# Recognition of a RelE/ParE toxin by an antibody Fv

A phenylalanine on a β-strand marks this site on a type II toxin-antitoxin system RelE/ParE family toxin from the DPANN group. Neighbouring helices add hydrophobic side chains and an acidic patch, while the strand also carries a lysine.

Target sequence: MGVYKLIFDEVMIKQLKKIGKKTDLKNIVSKMLDKIEALGPDAGDLLDSRLKIYEMKMMHPPLRLYYKIVESKKEAYVFEYEMKTSEGKQQRTIDYIRDKMKSSES

Starting Fv: VH: QVQLVQSGAEVKKPGSSVKVSCKASGGSISNGNVNWVRQAPGQGLEWMGGIFTLLDKTNYAQKFQGRVTITADKSTSTAYMELSSLRSEDTAVYYCARVPLAAWYPVYGMDVWGQGTTVTVSS VL: QSVLTQPPSASGTPGQRVTISCSGSSSNIGRFWVNWYQQLPGTAPKLLIYDNNERPSGVPDRFSGSKSGTSASLAISGLQSEDEADYYCAAREGSTPQLVFGGGIKLTVL

Folding the sequences together gives this model.
């Protein structure tokens, strides 16, 4: 099937501006973005089937990246990445993303 | 309101290199992709490559792989394109152009263009 | 030559509608969105249409883009003398991204 257009949320843009010269982190994020562009929903694991929100994982470092697919437009909306430091922090990130998407649906 | 201002015209001999600069004013070079497109006299547009400035991720046209180097200096808001081993067929106007920040690759459209830099390669 | 094929020239008279074509393949236009650029004589190119049919701010609605299969079209209605320019289509080529342009079409307004 086709390739997905990446659209960056403002949080993601700020994170990319701050990534600096952290070569390992840049390489990891670049590869994740390439994979999302190439594979879309197949690049990560489904977090929310109604909102079509997905997660990409890396265990070392414990990086999580969150995105949404809009299949009709072949778009992948990349929300943010984070280091998973606790289940509670990750859940707050996921809840914030869900709330942002529910608002735009209304 | 963002403008891209390029360095001046150059005359080069075959076998040498040229480095063209592209400075953003009224905005930052770190706000998207910077791409390089050339146009030989009387000819069409030809993409050479680009850089996603937030991650310093480069992508080069296959034709120029190995001869072209694209870099960005965020502190001066300037991108550079260097073309080595120049030949007479490299005589062209070289443009830099920006793709907006939401773009991972130059496929979204180059909405701001520099004025162009004429490079003449002759003996 | 160009991966995307455009006729070398087209013409029209003021007030007419003209359509400019761009032919590609399943590895470019068939998979990816198309952009259009206008180049007035002696100037840098200007983005005219992006994402197949979207107009940037400042581009009049008499310019419209469309895509069908492996081909794209730029339509100009109410043709004006200042529309005399070269027009280029552009698209991504392949999975390792390359940006490709059509050969360009010179539009003459008679």
């Amino acid at each position: 099937m086709g390739v997905y257009k990446l659209i960056f949320d403002e949080v993601m843009i700020k994170q990319l501006k701050k990534i600096g010269k952290k070569t390992d982190l840049k390489n990891i994020v670049s590869k994740m973005l390439d994979k999302i562009e190439a594979l879309g929903p197949d690049a990560g694991d489904l977090l929310d089937s109604r909102l079509k929100i997905y997660e990409m994982k890396m265990m070392h470092p414990p990086l999580r990246l969150y995105y949404k697919i809009v299949e009709s437009k072949k778009e992948a909306y990349v929300f943010e990445y984070e280091m998973k430091t606790s289940e509670g922090k990750q859940q707050r990130t996921i809840d914030y993303i869900r709330d942002k998407m529910k608002s735009s649906e209304s | 309101q963002v403008q891209l201002v390029q360095s001046g015209a150059e005359v080069k001999k075959p076998g040498s290199s040229v480095k063209v600069s592209c400075k953003a004013s009224g905005g930052s070079i770190s706000n998207g992709n910077v791409n390089w497109v050339r146009q030989a006299p009387g000819q069409g547009l030809e993409w050479m490559g680009g850089i996603f400035t937030l991650l310093d991720k480069t992508n080069y046209a296959q034709k120029f792989q190995g001869r072209v180097t694209i870099t960005a200096d965020k502190s001066t808001s300037t991108a550079y394109m260097e073309l080595s081993s120049l030949r007479s067929e490299d005589t062209a106007v070289y443009y830099c152009a920006r793709v907006p920040l939401a773009a991972w690759y130059p496929v979204y459209g180059m909405d701001v263009w520099g004025q162009g830099t004429t490079v003449t390669v002759s003996s | 030559q160009s991966v995307l094929t455009q006729p070398p020239s087209a013409s029209g008279t003021p007030g007419q509608r003209v359509t400019i074509s761009c032919s590609g393949s399943s590895s470019n236009i068939g998979r990816f969105w198309v952009n259009w650029y206008q180049q007035l004589p002696g100037t840098a190119p200007k983005l005219l249409i992006y994402d197949n049919n979207e107009r940037p701010s400042g581009v009049p609605d008499r310019f419209s883009g469309s895509k069908s299969g492996t081909s794209a079209s730029l339509a100009i209605s109410g043709l004006q003398s200042e529309d005399e320019a070269d027009y280029y289509c552009a698209a991504r080529e392949g999975s390792t991204p390359q940006l490709v342009f059509g050969g360009g079409i010179k539009l003459t307004v008679l």

All structures and outcomes in this ranked series of variants are computed predictions, with no binding measurements behind them. Numbering runs sequentially along each chain and follows no antibody scheme. Binder residues are marked VH or VL, and each trial is compared with the baseline, the best design up to that point.

At the start, VH Phe52 and VH Trp104 both rest against target Phe8. CDR-H2 also covers target Leu16, CDR-H3 reaches target Asp34 and Glu37, and the VL loops meet target Val3, Lys5 and Glu37.

## The strand around target Phe8

Trial 1, VH Ala102Val/Ala103Tyr in CDR-H3, is predicted to improve binding. The alanines only graze the target strand. VH Val102 now forms a main-chain hydrogen bond with the backbone of target Phe8, and VH Tyr103 lies against target Lys5 and Ile7, although VH Trp104 loses contact with target Glu37. Valine favors an extended backbone and a ring can cover aliphatic side chains, so either mutation may contribute. Both enter the baseline.

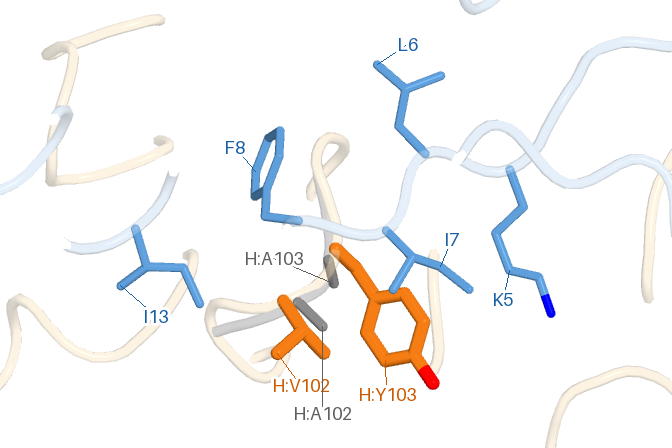
VH Ala102Val/Ala103Tyr beside target Lys5, Ile7 and Phe8, with old side chains in gray, new ones in orange and target residues in blue. Only one of the repeated predictions is pictured each time, with dashes for its possible hydrogen bonds; the discussion ignores those that don't recur across predictions.

Trial 2, VH Phe52Ile/Trp104Lys, comes out far behind in the prediction. In the baseline, VH Phe52 touches target Phe8 and Leu16, while VH Trp104 nestles among target Leu6, Phe8, Ser30 and Leu33 and hydrogen-bonds to Asp34. Neither replacement holds a consistent contact, and VH Val102 loses its backbone bond. Stripping both rings from a largely hydrophobic surface is the likely cause.

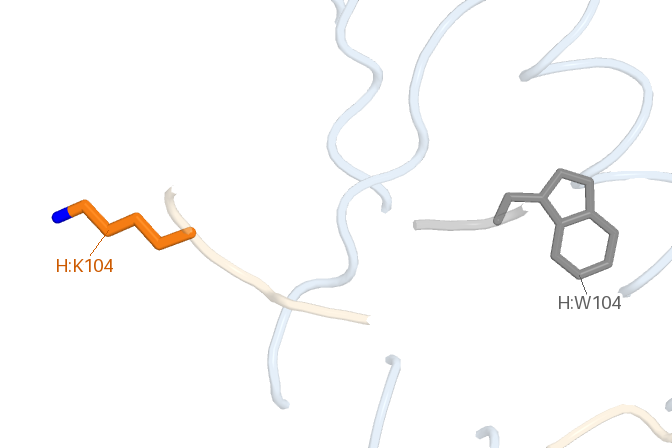
VH Trp104Lys, with the old binder overlaid on the new pose and no target residue near enough to draw.

## The VL loops and the adjoining strand

With VL Arg31Ile/Asp51Glu in trial 3, predicted binding is essentially unchanged. VL Arg31 in CDR-L1 only brushes the target's N-terminus, and isoleucine finds no lasting partner. In CDR-L2, glutamate preserves the salt bridge to target Lys5, suggesting that an acid of either length serves. The baseline stands.

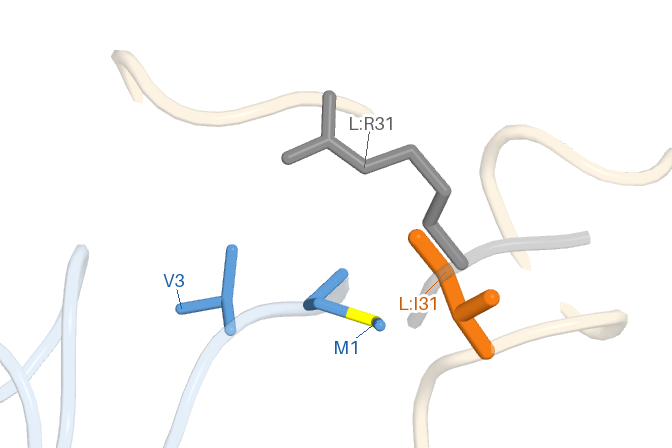
VL Arg31Ile near target Met1 and Val3.

Trial 4 combines VH Val102Ile with VL Trp33Tyr and comes out about level in the prediction. Isoleucine, β-branched like valine, keeps the backbone bond to target Phe8 and adds contact with target Ile13. Tyrosine leans on target Lys5 as tryptophan does. Both mutations conserve the local chemistry, and neither is carried forward.

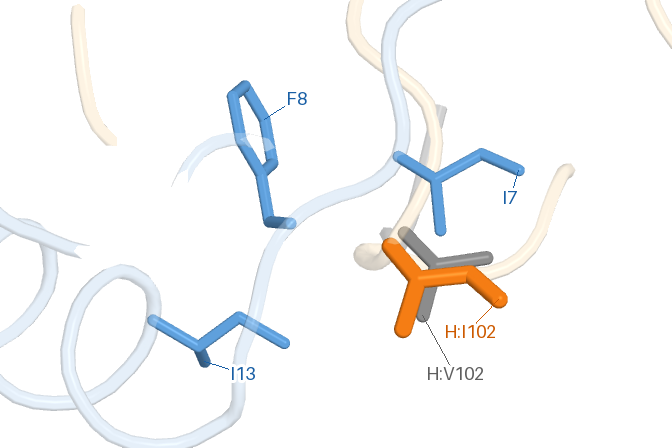
VH Val102Ile with target Ile7, Phe8 and Ile13.

In trial 5, VL Phe32Leu leaves predicted binding much the same. Either side chain at this CDR-L1 position covers target Val3, so the contact appears not to need a ring. Elsewhere, VH Trp104 gains a backbone hydrogen bond with target Leu6, and VH Leu55 slips off target Ile19. The baseline keeps phenylalanine.

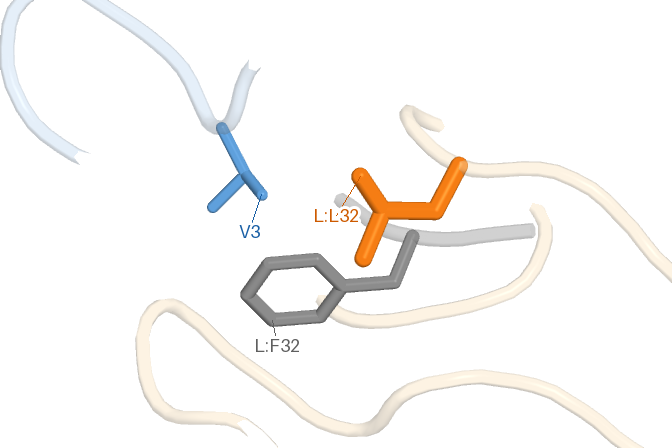
VL Phe32Leu beside target Val3.

## The hydrophobic surface between strand and helices

Trial 6, VH Phe52Val/Trp104His, is predicted to impair binding. Valine does not maintain the contacts with target Phe8 and Leu16, and histidine lies against target Lys5 instead of occupying the tryptophan's site. The backbone bond from VH Val102 also disappears. The smaller side chains probably cannot span strand and helices, although their separate costs are unresolved.

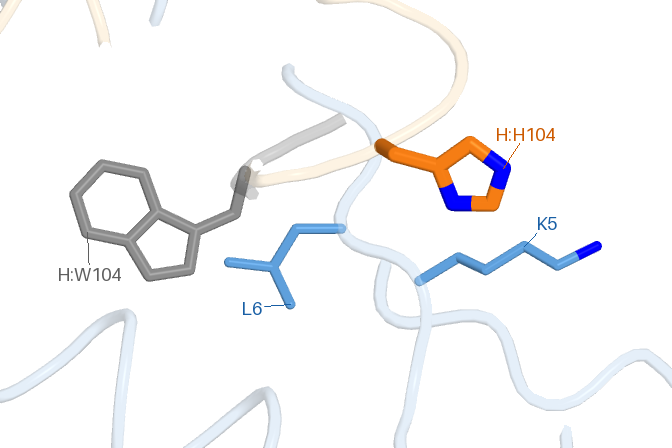
VH Trp104His with target Lys5 and Leu6, the old binder overlaid on the new pose.

In trial 7, VH Leu101Phe/Tyr103Asn greatly reduces predicted binding. VH residue 101 exchanges target Ile13 for Phe8, while asparagine only skims the strand where tyrosine covers target Lys5 and Ile7. VH Trp104 loses its packing against target Leu6, Phe8 and Ser30, and VL Asp51 ends up near the similarly charged target Glu75. The pair seems to disturb the seating of CDR-H3 beyond the mutated positions.

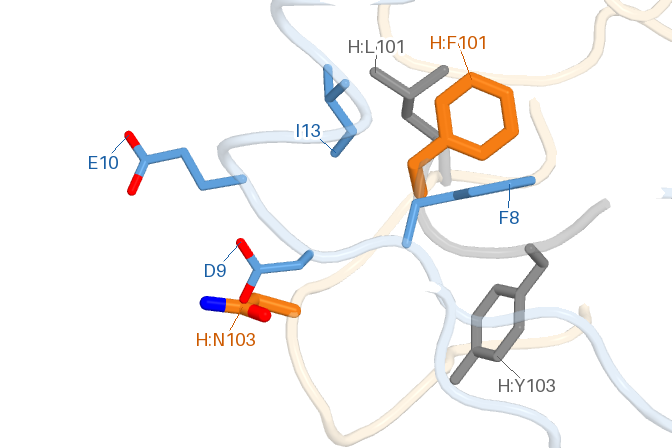
VH Leu101Phe/Tyr103Asn with target Phe8, Asp9, Glu10 and Ile13, the old binder superposed on the new pose.

Trial 8, VH Leu54Trp in CDR-H2, comes out behind in the prediction. Tryptophan meets the same helical residues as leucine, target Leu16 and Lys17, so its bulk brings no new partner. VH Tyr108 gains a hydrogen bond to the backbone of target Leu6, while VH Trp104 parts from target Ser30. The larger ring may shift the fit, but the contacts give no clear explanation.

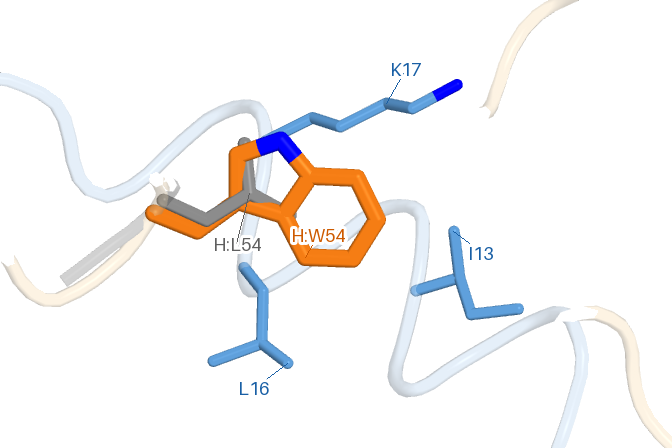
VH Leu54Trp beside target Ile13, Leu16 and Lys17.

Predicted binding is about unchanged by VH Leu101Trp in trial 9. Leucine's contact with target Ile13 goes, and tryptophan settles on nothing. VH Val102 loses its backbone bond, and salt bridges from VH Asp56 to target Lys26 and from VH Lys57 to target Asp34 break. New contacts may compensate: VH Leu54 reaches target Ile13, the VH Leu55 backbone hydrogen-bonds to target Lys26, and VH Trp104 presses against target Asp34. The mutation is not retained.

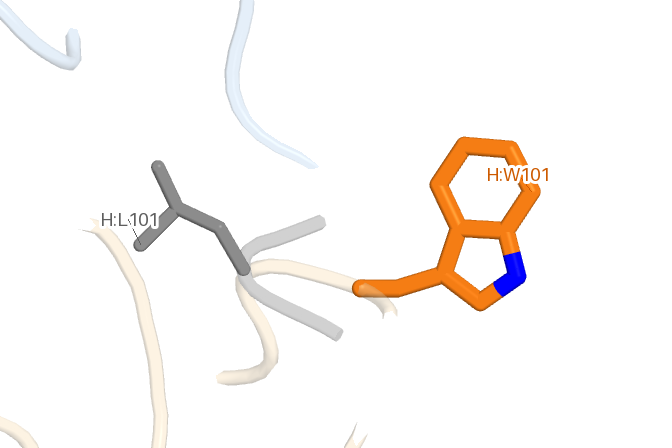
VH Leu101Trp, with the old binder superposed on the new pose and no target residue within drawing range.

Trial 10, VH Trp104Ile, is predicted to impair binding. Isoleucine makes only glancing contact with target Ile7 and Tyr77, replacing neither the indole's broad packing nor its hydrogen bond to target Asp34. VH Val102 loses its backbone bond, and VH Tyr105 lets go of target Asp34 and Glu37. This single mutation isolates the value of the tryptophan, which appears also to position its neighbours in the loop.

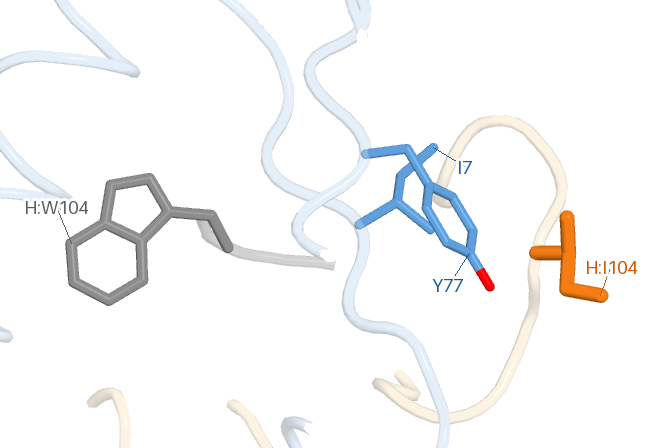
VH Trp104Ile with target Ile7 and Tyr77, the old binder overlaid on the new pose.

## The helix bearing target Asp34 and Glu37

Trial 11, VH Tyr105Arg in CDR-H3, comes out far ahead in the prediction. Tyrosine hydrogen-bonds to target Asp34 and rests against target Glu37. Arginine keeps that packing and forms salt bridges with both acids. They lie about a helical turn apart, a spacing that plausibly suits a broad, positively charged guanidinium group on a flexible chain. The mutation joins the baseline.

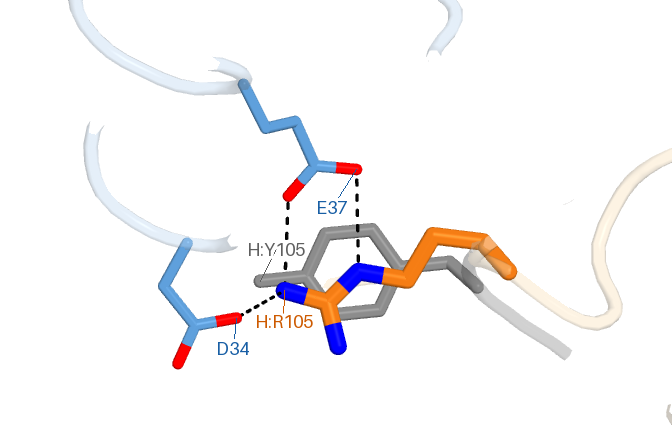
VH Tyr105Arg with target Asp34 and Glu37.

## The helix bearing target Ile13 and Lys17

With VH Asn31Met/Leu101Gly in trial 12, predicted binding is improved. VH Asn31 in CDR-H1 hydrogen-bonds to target Lys17 in the starting design but has no stable partner in the current baseline, and neither does methionine. Glycine reduces the packing against target Ile13 to a light touch, and VH Leu55 loses target Ile19. These contacts do not explain the gain, though glycine might let CDR-H3 bend more easily. Both mutations are carried forward.

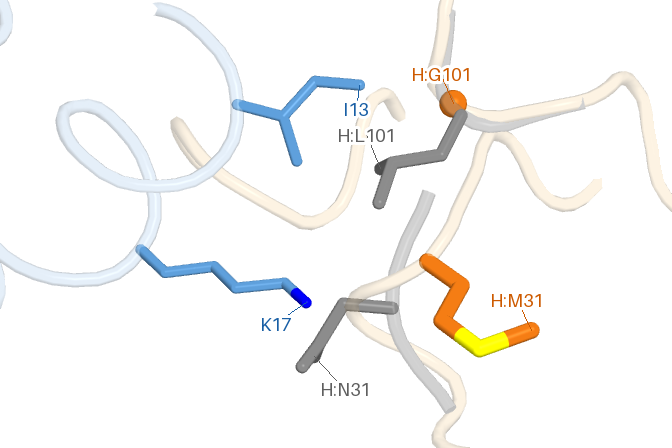
VH Asn31Met/Leu101Gly near target Ile13 and Lys17.

In trial 13, VH Leu54Lys is predicted to impair binding severely. Leucine's packing against target Leu16 and Lys17 gives way to marginal contact with target Ile13 and Lys17. A positive charge is probably ill suited to a hydrophobic patch bordered by another lysine. A new backbone bond between VH Trp104 and target Leu6 does not make up the loss.

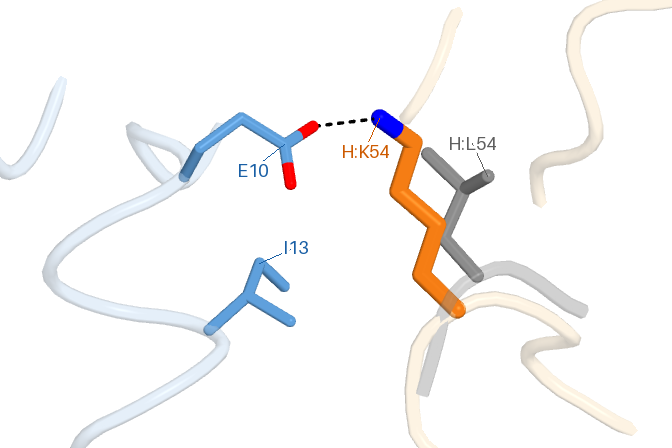
VH Leu54Lys with target Glu10 and Ile13, the old binder superposed on the new pose.

## The surroundings of target Lys5

Trial 14, VL Trp33Tyr on its own, comes out roughly even in the prediction. The CDR-L1 tryptophan lies against target Lys5 and Lys74. Tyrosine keeps the first contact and trades the second for hydrogen bonds to target Glu75 and the backbone of target Lys73. The exchange appears to balance, perhaps because polar groups must shed water to pair. Tryptophan stays in the baseline.

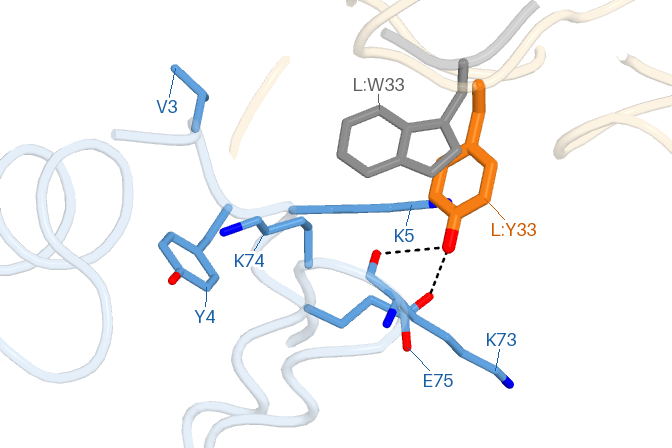
VL Trp33Tyr among target Lys5, Lys73, Lys74 and Glu75.

Predicted binding is sharply reduced by VH Phe52Val/Tyr103Arg in trial 15. Valine again fails to engage target Phe8 and Leu16. Arginine gives up the tyrosine's packing on the strand and places a positive charge near target Lys5, while VH Asp56 loses its salt bridge to target Lys26. Lost packing and charge repulsion may both contribute.

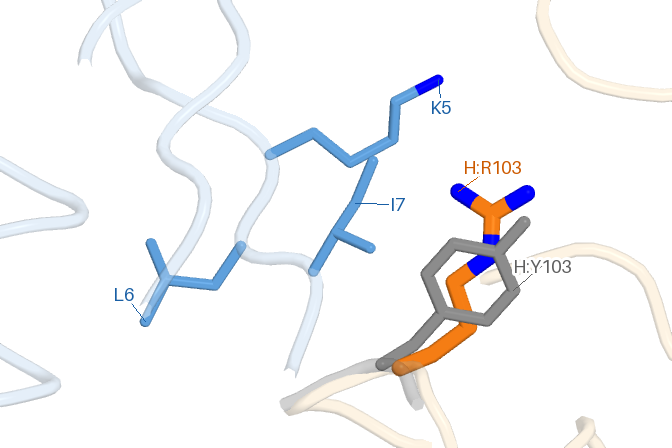
VH Tyr103Arg beside target Lys5, Leu6 and Ile7.

Trial 16, VH Tyr103His/Arg105Ser, comes out far behind in the prediction. Histidine scarcely reaches target Leu6 and Ile7, and serine offers a hydrogen bond to target Glu37 in place of the salt bridges to the acidic patch. VH Val102 also loses its backbone bond. The pair appears to loosen CDR-H3 on strand and helix alike, and is not retained.

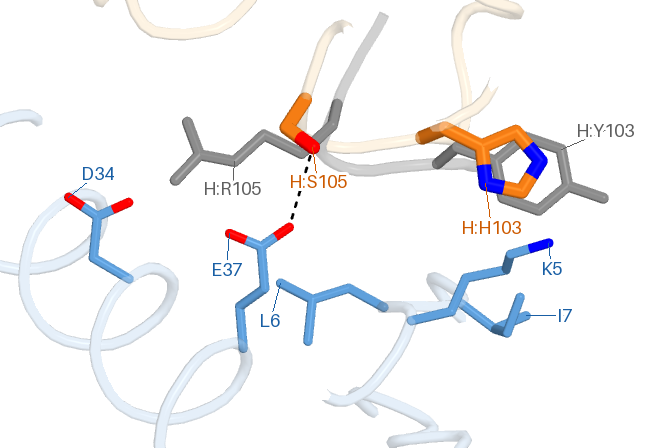
VH Tyr103His/Arg105Ser with target Lys5, Ile7, Asp34 and Glu37.

## The interface as a whole

The best design is the baseline set in trial 12, carrying VH Asn31Met/Leu101Gly/Ala102Val/Ala103Tyr/Tyr105Arg with VL unaltered. It comes out far ahead of the start in the prediction, and its interface is modelled with confidence.

Final Fv: VH: QVQLVQSGAEVKKPGSSVKVSCKASGGSISMGNVNWVRQAPGQGLEWMGGIFTLLDKTNYAQKFQGRVTITADKSTSTAYMELSSLRSEDTAVYYCARVPGVYWRPVYGMDVWGQGTTVTVSS VL: QSVLTQPPSASGTPGQRVTISCSGSSSNIGRFWVNWYQQLPGTAPKLLIYDNNERPSGVPDRFSGSKSGTSASLAISGLQSEDEADYYCAAREGSTPQLVFGGGIKLTVL

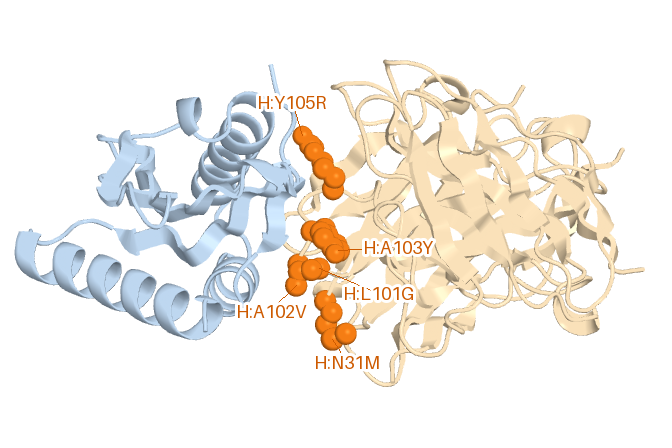
The whole final complex, with the target in pale blue, the binder in pale orange and side chains that differ from the start as orange spheres.

The predictions favor an aromatic core around target Phe8, flanked by complementary charges. Single mutations give the clearest support to tryptophan at VH 104, spanning strand and helix, arginine at VH 105, facing target Asp34 and Glu37, and a moderately sized hydrophobic leucine at VH 54, against target Leu16. Paired mutations also point to phenylalanine at VH 52, a β-branched residue at VH 102 and tyrosine at VH 103, though none is tested alone.

The modelled interface is more permissive elsewhere. VL 32 accepts phenylalanine or leucine, VL 33 tryptophan or tyrosine, and VL 51 either acid opposite target Lys5, while VH 101 seems not to need a packing side chain. The predictions argue against shrinking the core aromatics, putting lysine or a bulky ring at VH 54, bringing a positive charge close to target Lys5, and withdrawing the arginine from the acidic helix.